Scientist: The target is the restriction system protein from Acidiphilium rubrum: MSGPGVARRRAGNCGMLLAGRGWSVQATRTTGDYGADIVAERDGVRLVVQCKRWSNAAGVTAVQEAHAAIAFYGAHRAAVMATSGFTRAAEALAGTTGTALIVPGRHDLDRVLGQ

The starting minibinder is: DLTIVEVGLIFIGIAIFIHEARKTGKGDLNEIKDLIKASKKIAKLAKKKAKDLEKASDPDDDAIREWKNARKTAKRNIKDLKALYADLKAQ

Colleague: All structures and binding changes here are computed predictions, not measurements.

Scientist: Give me a call on T73S in the binder: keep, cut, or indifferent?

Colleague: Keep; predicted binding improves, so this becomes the parent sequence. Thr73, on binder helix 3, only grazes target Thr61 and Gln64, whereas Ser73 hydrogen-bonds to Gln64. Losing the methyl may let the hydroxyl orient better. Binder Ile12 also gains contact with target Leu93.

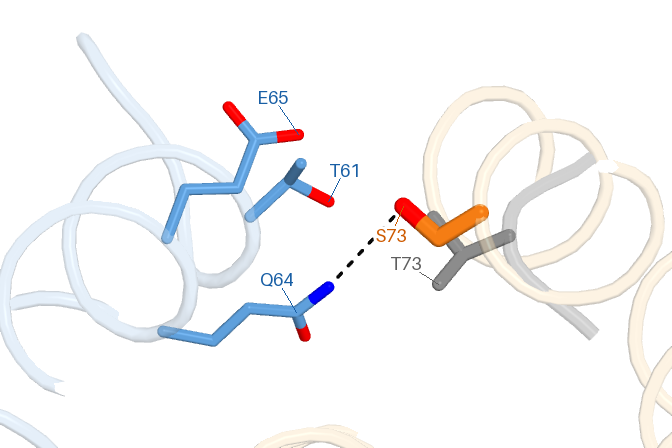
T73S beside target Thr61, Gln64 and Glu65, with the old side chain gray, the new one orange and target residues blue. Dashes in these pictures mark polar contacts in a single prediction; the text counts only contacts that most of the models share.

Scientist: Would you expect N77Y to destabilise the complex?

Colleague: No, it is likely stabilised, and we keep the mutation. On binder helix 3, Asn77 has no lasting target contact, but the longer tyrosine reaches target Gln64 with a hydrogen bond. That apparently outweighs losing both new contacts from the previous mutant.

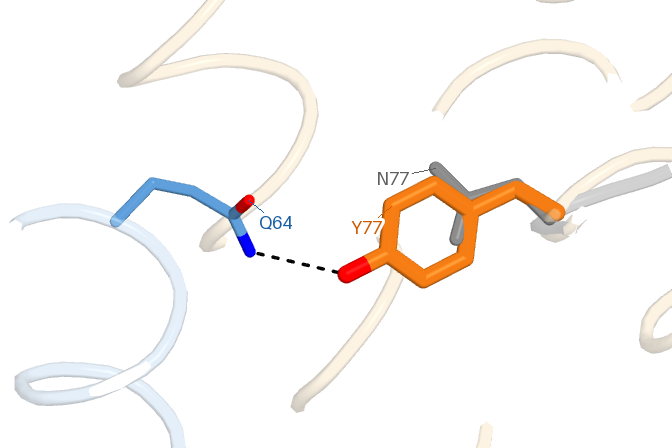
N77Y with target Gln64.

Scientist: Where does the mutant with A15K and N69Y stand relative to the parent sequence?

Colleague: Far behind in predicted binding, so both are dropped. Binder Ala15, on helix 1, brushes target Gln64 and Ala68, while binder Asn69, on helix 3, brushes target Thr61. The mutant has no reliable docking arrangement. Either larger side chain could crowd the interface, but their effects can't be separated.

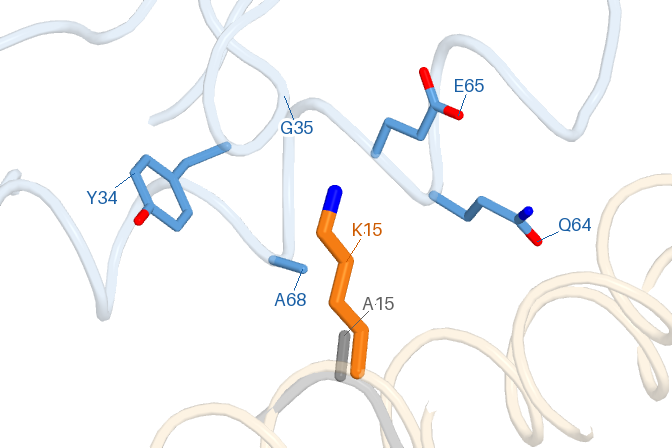
A15K near target Tyr34, Gln64, Glu65 and Ala68.

Scientist: Is this a worse binder after I4E?

Colleague: Yes, it is predicted to bind far worse, so Ile4 stays. This helix 1 residue packs against target Val60, while glutamate lies against target Ala89 instead. Binder Glu66 also loses its Val60 packing and Thr87 contacts, gaining hydrogen bonds to target Thr61. A charge probably suits this nonpolar patch poorly.

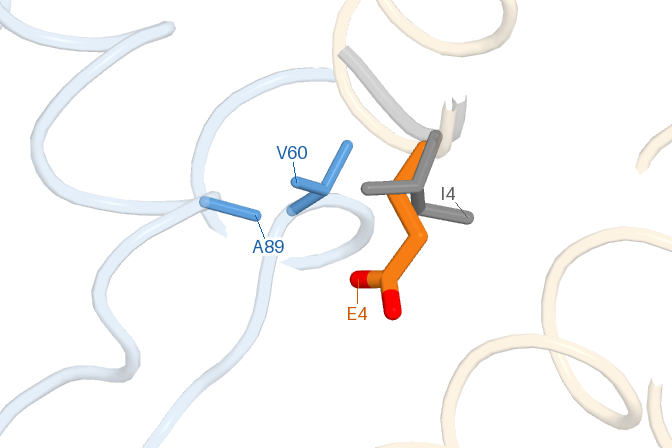
I4E with target Val60 and Ala89.

Scientist: Is the Y77L mutant worse at binding than the parent sequence?

Colleague: Yes, it is predicted to be worse, and we retain Tyr77. Leucine cannot hydrogen-bond to target Gln64 and finds no stable contact instead. As with asparagine, the result suggests that this position benefits from tyrosine's combination of reach and a polar tip.

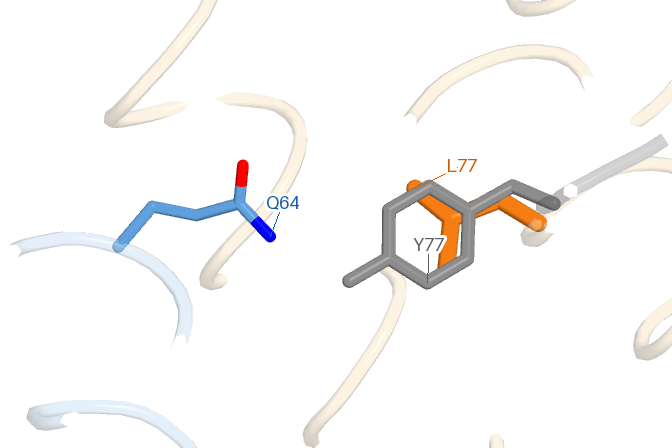
Y77L with target Gln64.

Scientist: What's your call on G8M together with E66D?

Colleague: Keep both; predicted binding improves. Gly8, on binder helix 1, hardly meets target Val60, Gln64 and Leu93, whereas methionine nestles against all three. On helix 3, the shorter Asp66 preserves glutamate's hydrogen bonds to the target's Val60 backbone and Thr87. Binder Leu9 and Ile16 gain packing on target Thr96 and Ala71 respectively, while binder Val5 leaves target Ala89 and Leu93. Filling the space over glycine plausibly helps, but neither mutation is tested alone.

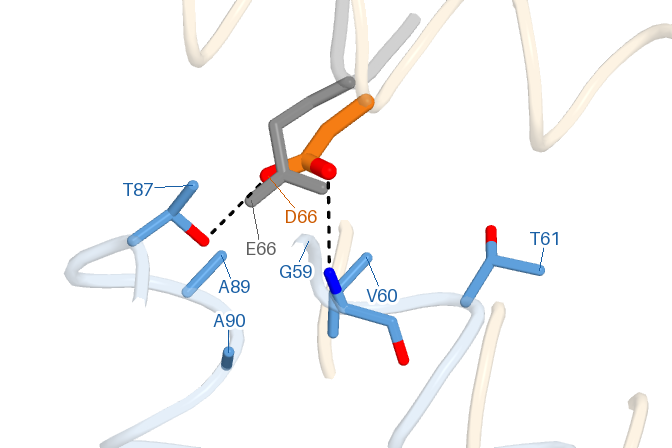
E66D among target Gly59, Val60, Thr61 and Thr87.

Scientist: Would you expect L9A to destabilise the complex?

Colleague: Yes, it is likely much less stable, so we discard this mutant. Leu9, on binder helix 1, covers target Leu93 and Thr96, and alanine seems too short to reach them. Binder Ile16 also loses target Ala71, and binder Asp66 its hydrogen bond to target Thr87.

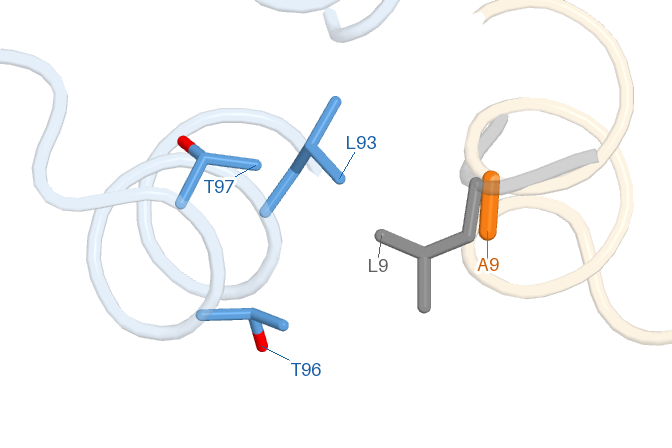
L9A with target Leu93, Thr96 and Thr97.

Scientist: Where does L9H stand against the parent sequence?

Colleague: Ahead in predicted binding, and it becomes the new parent sequence. Histidine still packs against target Leu93, but replaces leucine's packing on Thr96 with a hydrogen bond. Its ring seems to supply the bulk alanine lacks, plus a partner for the threonine hydroxyl. Binder Tyr77 also gains packing against target Tyr34.

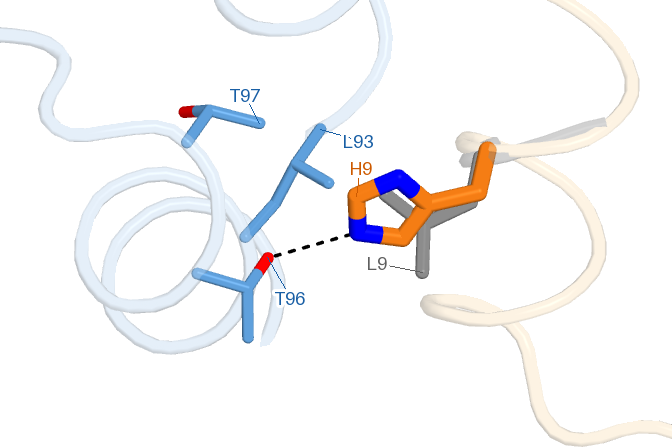
L9H with target Leu93, Thr96 and Thr97.

Scientist: Is this a worse binder after I4L?

Colleague: No, it is expected to bind about the same, and Ile4 remains. Leucine preserves the contact with target Val60 and adds Ala89 without apparent benefit. Given the glutamate result, nonpolar character probably matters more here than branching.

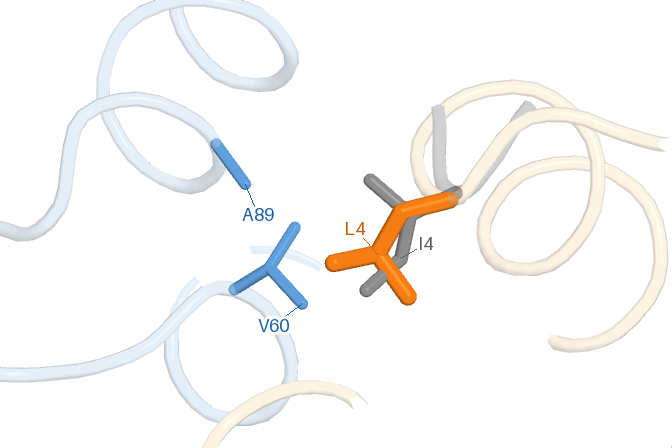
I4L with target Val60 and Ala89.

Scientist: Is the A15Y mutant worse at binding than the parent sequence?

Colleague: Yes, far worse in the prediction, so Ala15 stays. Alanine only skims target Gln64, Ala68 and Phe72, while tyrosine presses against target Tyr34 and Ala68. Binder Val5 regains target Leu93, but binder Tyr77 and Asp80 both lose target Tyr34, and binder Ile16 loses target Ala71. The ring seems to displace more useful contacts than it creates.

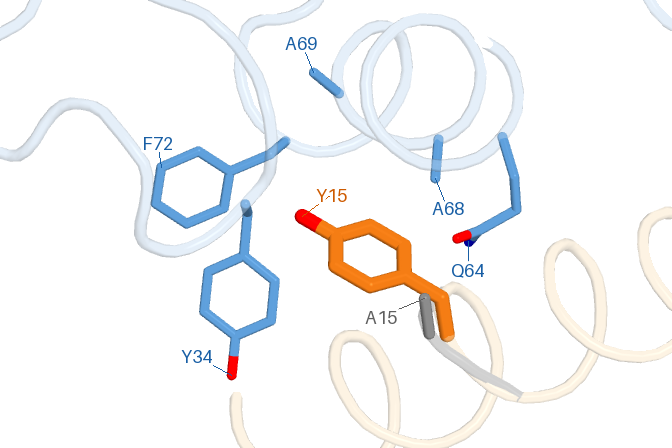
A15Y among target Tyr34, Gln64, Ala68 and Phe72.

Scientist: Keep, cut, or indifferent on I16M?

Colleague: Cut; predicted binding worsens. Ile16, on binder helix 1, rests on target Ala71, whereas methionine makes no persistent contact. Binder His19 picks up packing and a backbone hydrogen bond with that alanine, but binder Val5 loses target Ala92. The stiffer, branched isoleucine may sit better on this small surface.

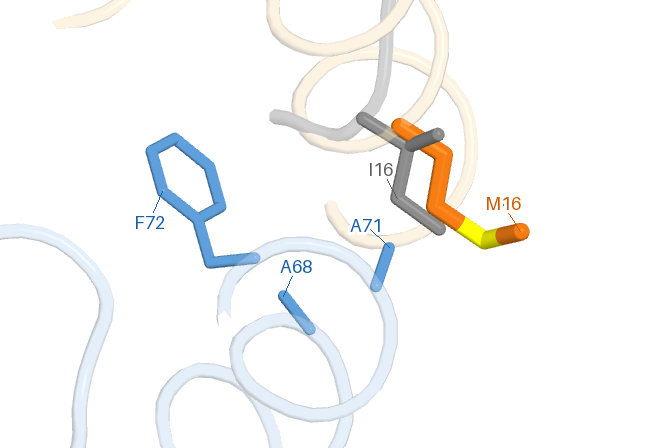
I16M with target Ala68, Ala71 and Phe72.

Scientist: Would you expect R22T to destabilise the complex?

Colleague: No, stability likely stays about the same, and the parent sequence is unchanged. Arg22, on binder helix 1, only brushes target Tyr34. Threonine lets go of it, while binder Asp80 gains packing there. The arginine appears to contribute little.

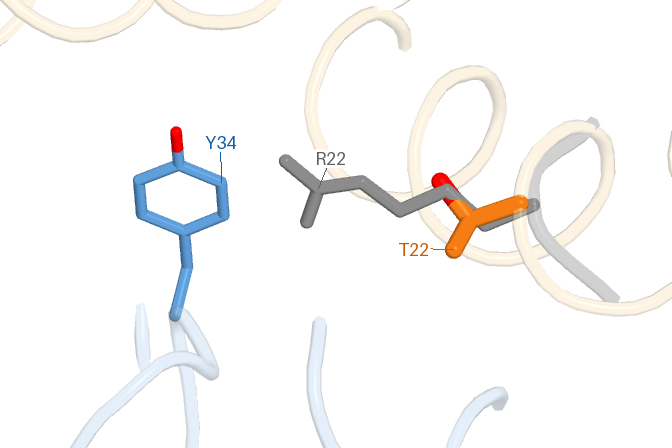
R22T with target Tyr34.

Scientist: Where does D66L stand relative to the parent sequence?

Colleague: Far behind in predicted binding, so we drop it. Binder Asp66 sits against target Gly59, Val60 and Thr87, hydrogen-bonding to the Val60 backbone and to Thr87. Leucine's side chain can make neither bond, and no convincing bound arrangement emerges. This site probably needs a hydrogen-bond acceptor, which aspartate and glutamate both provide.

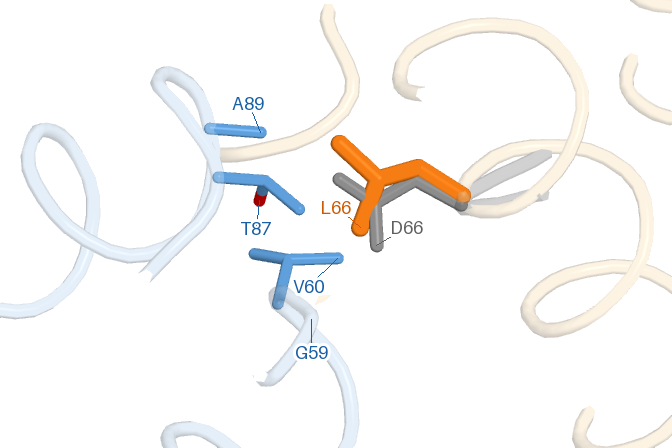
D66L laid onto the parent sequence's pose, with target Gly59, Val60 and Thr87.

Scientist: Is this a worse binder after I12T plus D66H?

Colleague: Yes, it is predicted to bind far worse, with no dependable placement on the target, so neither is kept. On binder helix 1, the smaller, polar threonine could weaken Ile12's packing against target Gln64 and His67. Histidine could be a poor substitute for the carboxylate at binder position 66. Either or both may be responsible.

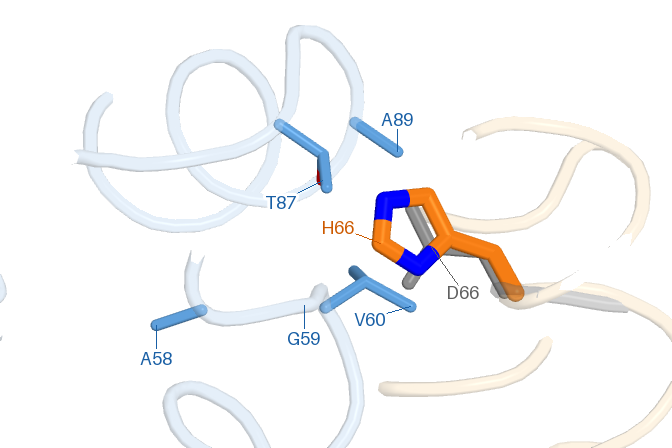
D66H laid onto the parent sequence's pose, with target Gly59, Val60 and Thr87.

Scientist: Is the R65L mutant worse at binding than the parent sequence?

Colleague: No, it is predicted to be about equivalent, and isn't adopted. Arg65, on binder helix 3, leans on Asn56 in a target loop. Leucine gives up that contact, while binder Ile16 gains one with target Ala68. The Asn56 contact looks dispensable.

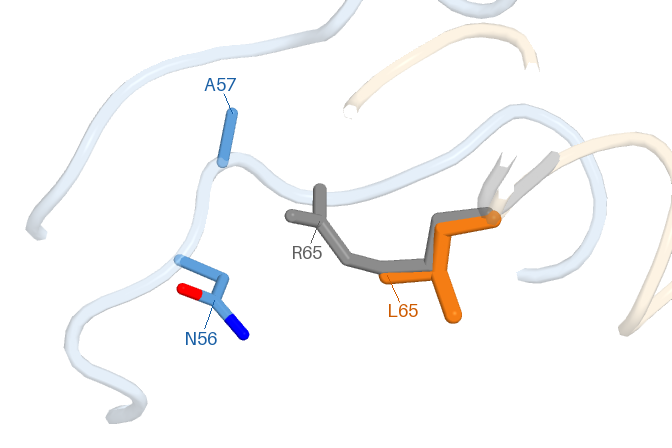
R65L with target Asn56 and Ala57.

Scientist: What's your call on R65H?

Colleague: Indifferent; predicted binding is essentially flat, so Arg65 stays. Histidine also loses target Asn56, while binder Ile18 gains packing on target Tyr34. With charged, aliphatic and aromatic residues faring alike, this position seems tolerant.

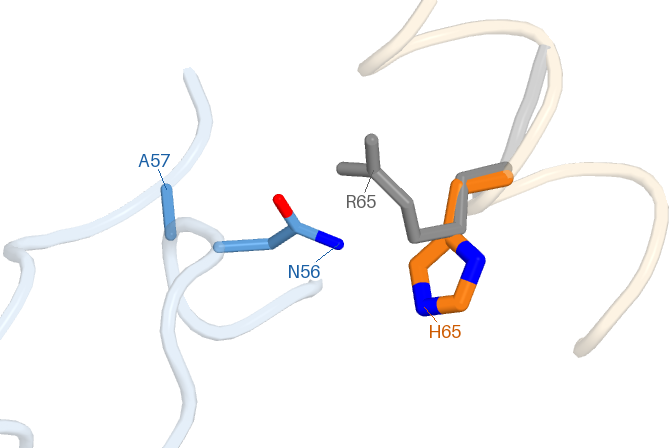
R65H with target Asn56 and Ala57.

Scientist: Would you expect A70L to destabilise the complex?

Colleague: Yes, it is likely strongly destabilised, and we keep Ala70. This residue on binder helix 3 makes only glancing contact with target Thr61, and the leucine mutant has no trustworthy bound structure. There may be no room for a larger side chain, though the contacts don't establish that.

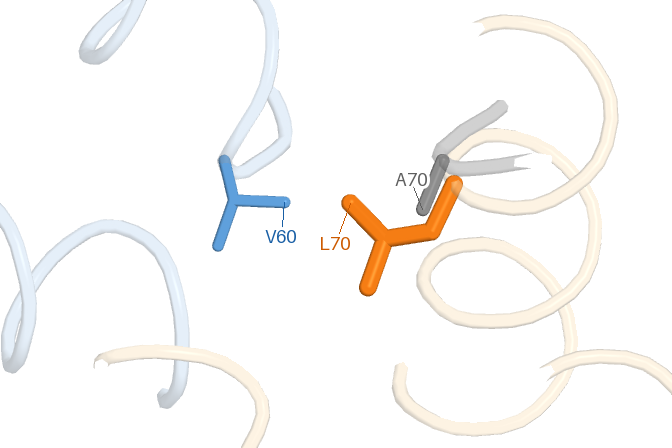
A70L with target Val60.

Scientist: Which design is best overall?

Colleague: The one carrying G8M, L9H, E66D, T73S and N77Y. It has a confidently modelled interface and far better predicted binding than the start. Its sequence is: DLTIVEVMHIFIGIAIFIHEARKTGKGDLNEIKDLIKASKKIAKLAKKKAKDLEKASDPDDDAIRDWKNARKSAKRYIKDLKALYADLKAQ

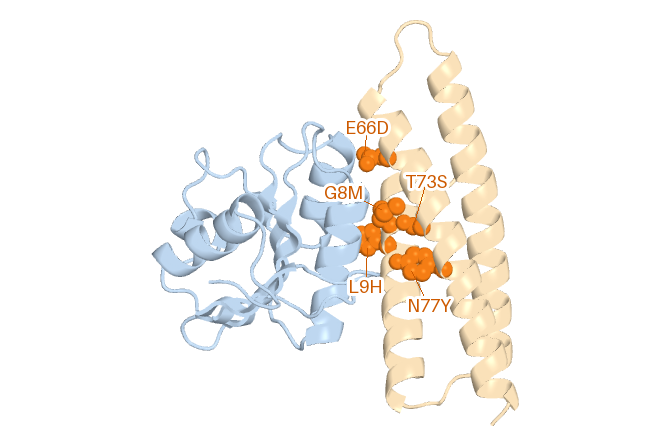
The final complex, with the target pale blue, the binder pale orange and side chains that differ from the start as orange spheres.

Scientist: So what does this target want from a binder?

Colleague: The predictions favor close packing along the target's helices, supported by well-placed hydrogen bonds. On binder helix 1, that means isoleucine or leucine at 4 against target Val60, histidine at 9 spanning target Leu93 and Thr96, and isoleucine at 16 on target Ala71. Binder Met8 and Ile12 pack around target Gln64, although their individual contributions aren't isolated.

On binder helix 3, they favor a carboxylate at 66 for the target's Val60 backbone and Thr87, serine over threonine at 73, and tyrosine at 77 reaching target Gln64 and Tyr34. Binder positions 22 and 65 tolerate the substitutions tried.

They argue against glutamate at binder position 4, alanine at 9, methionine at 16, leucine at 66 or 77, and bulk at 15 or 70. Those alanines barely meet the target, but that doesn't mean there is space to fill.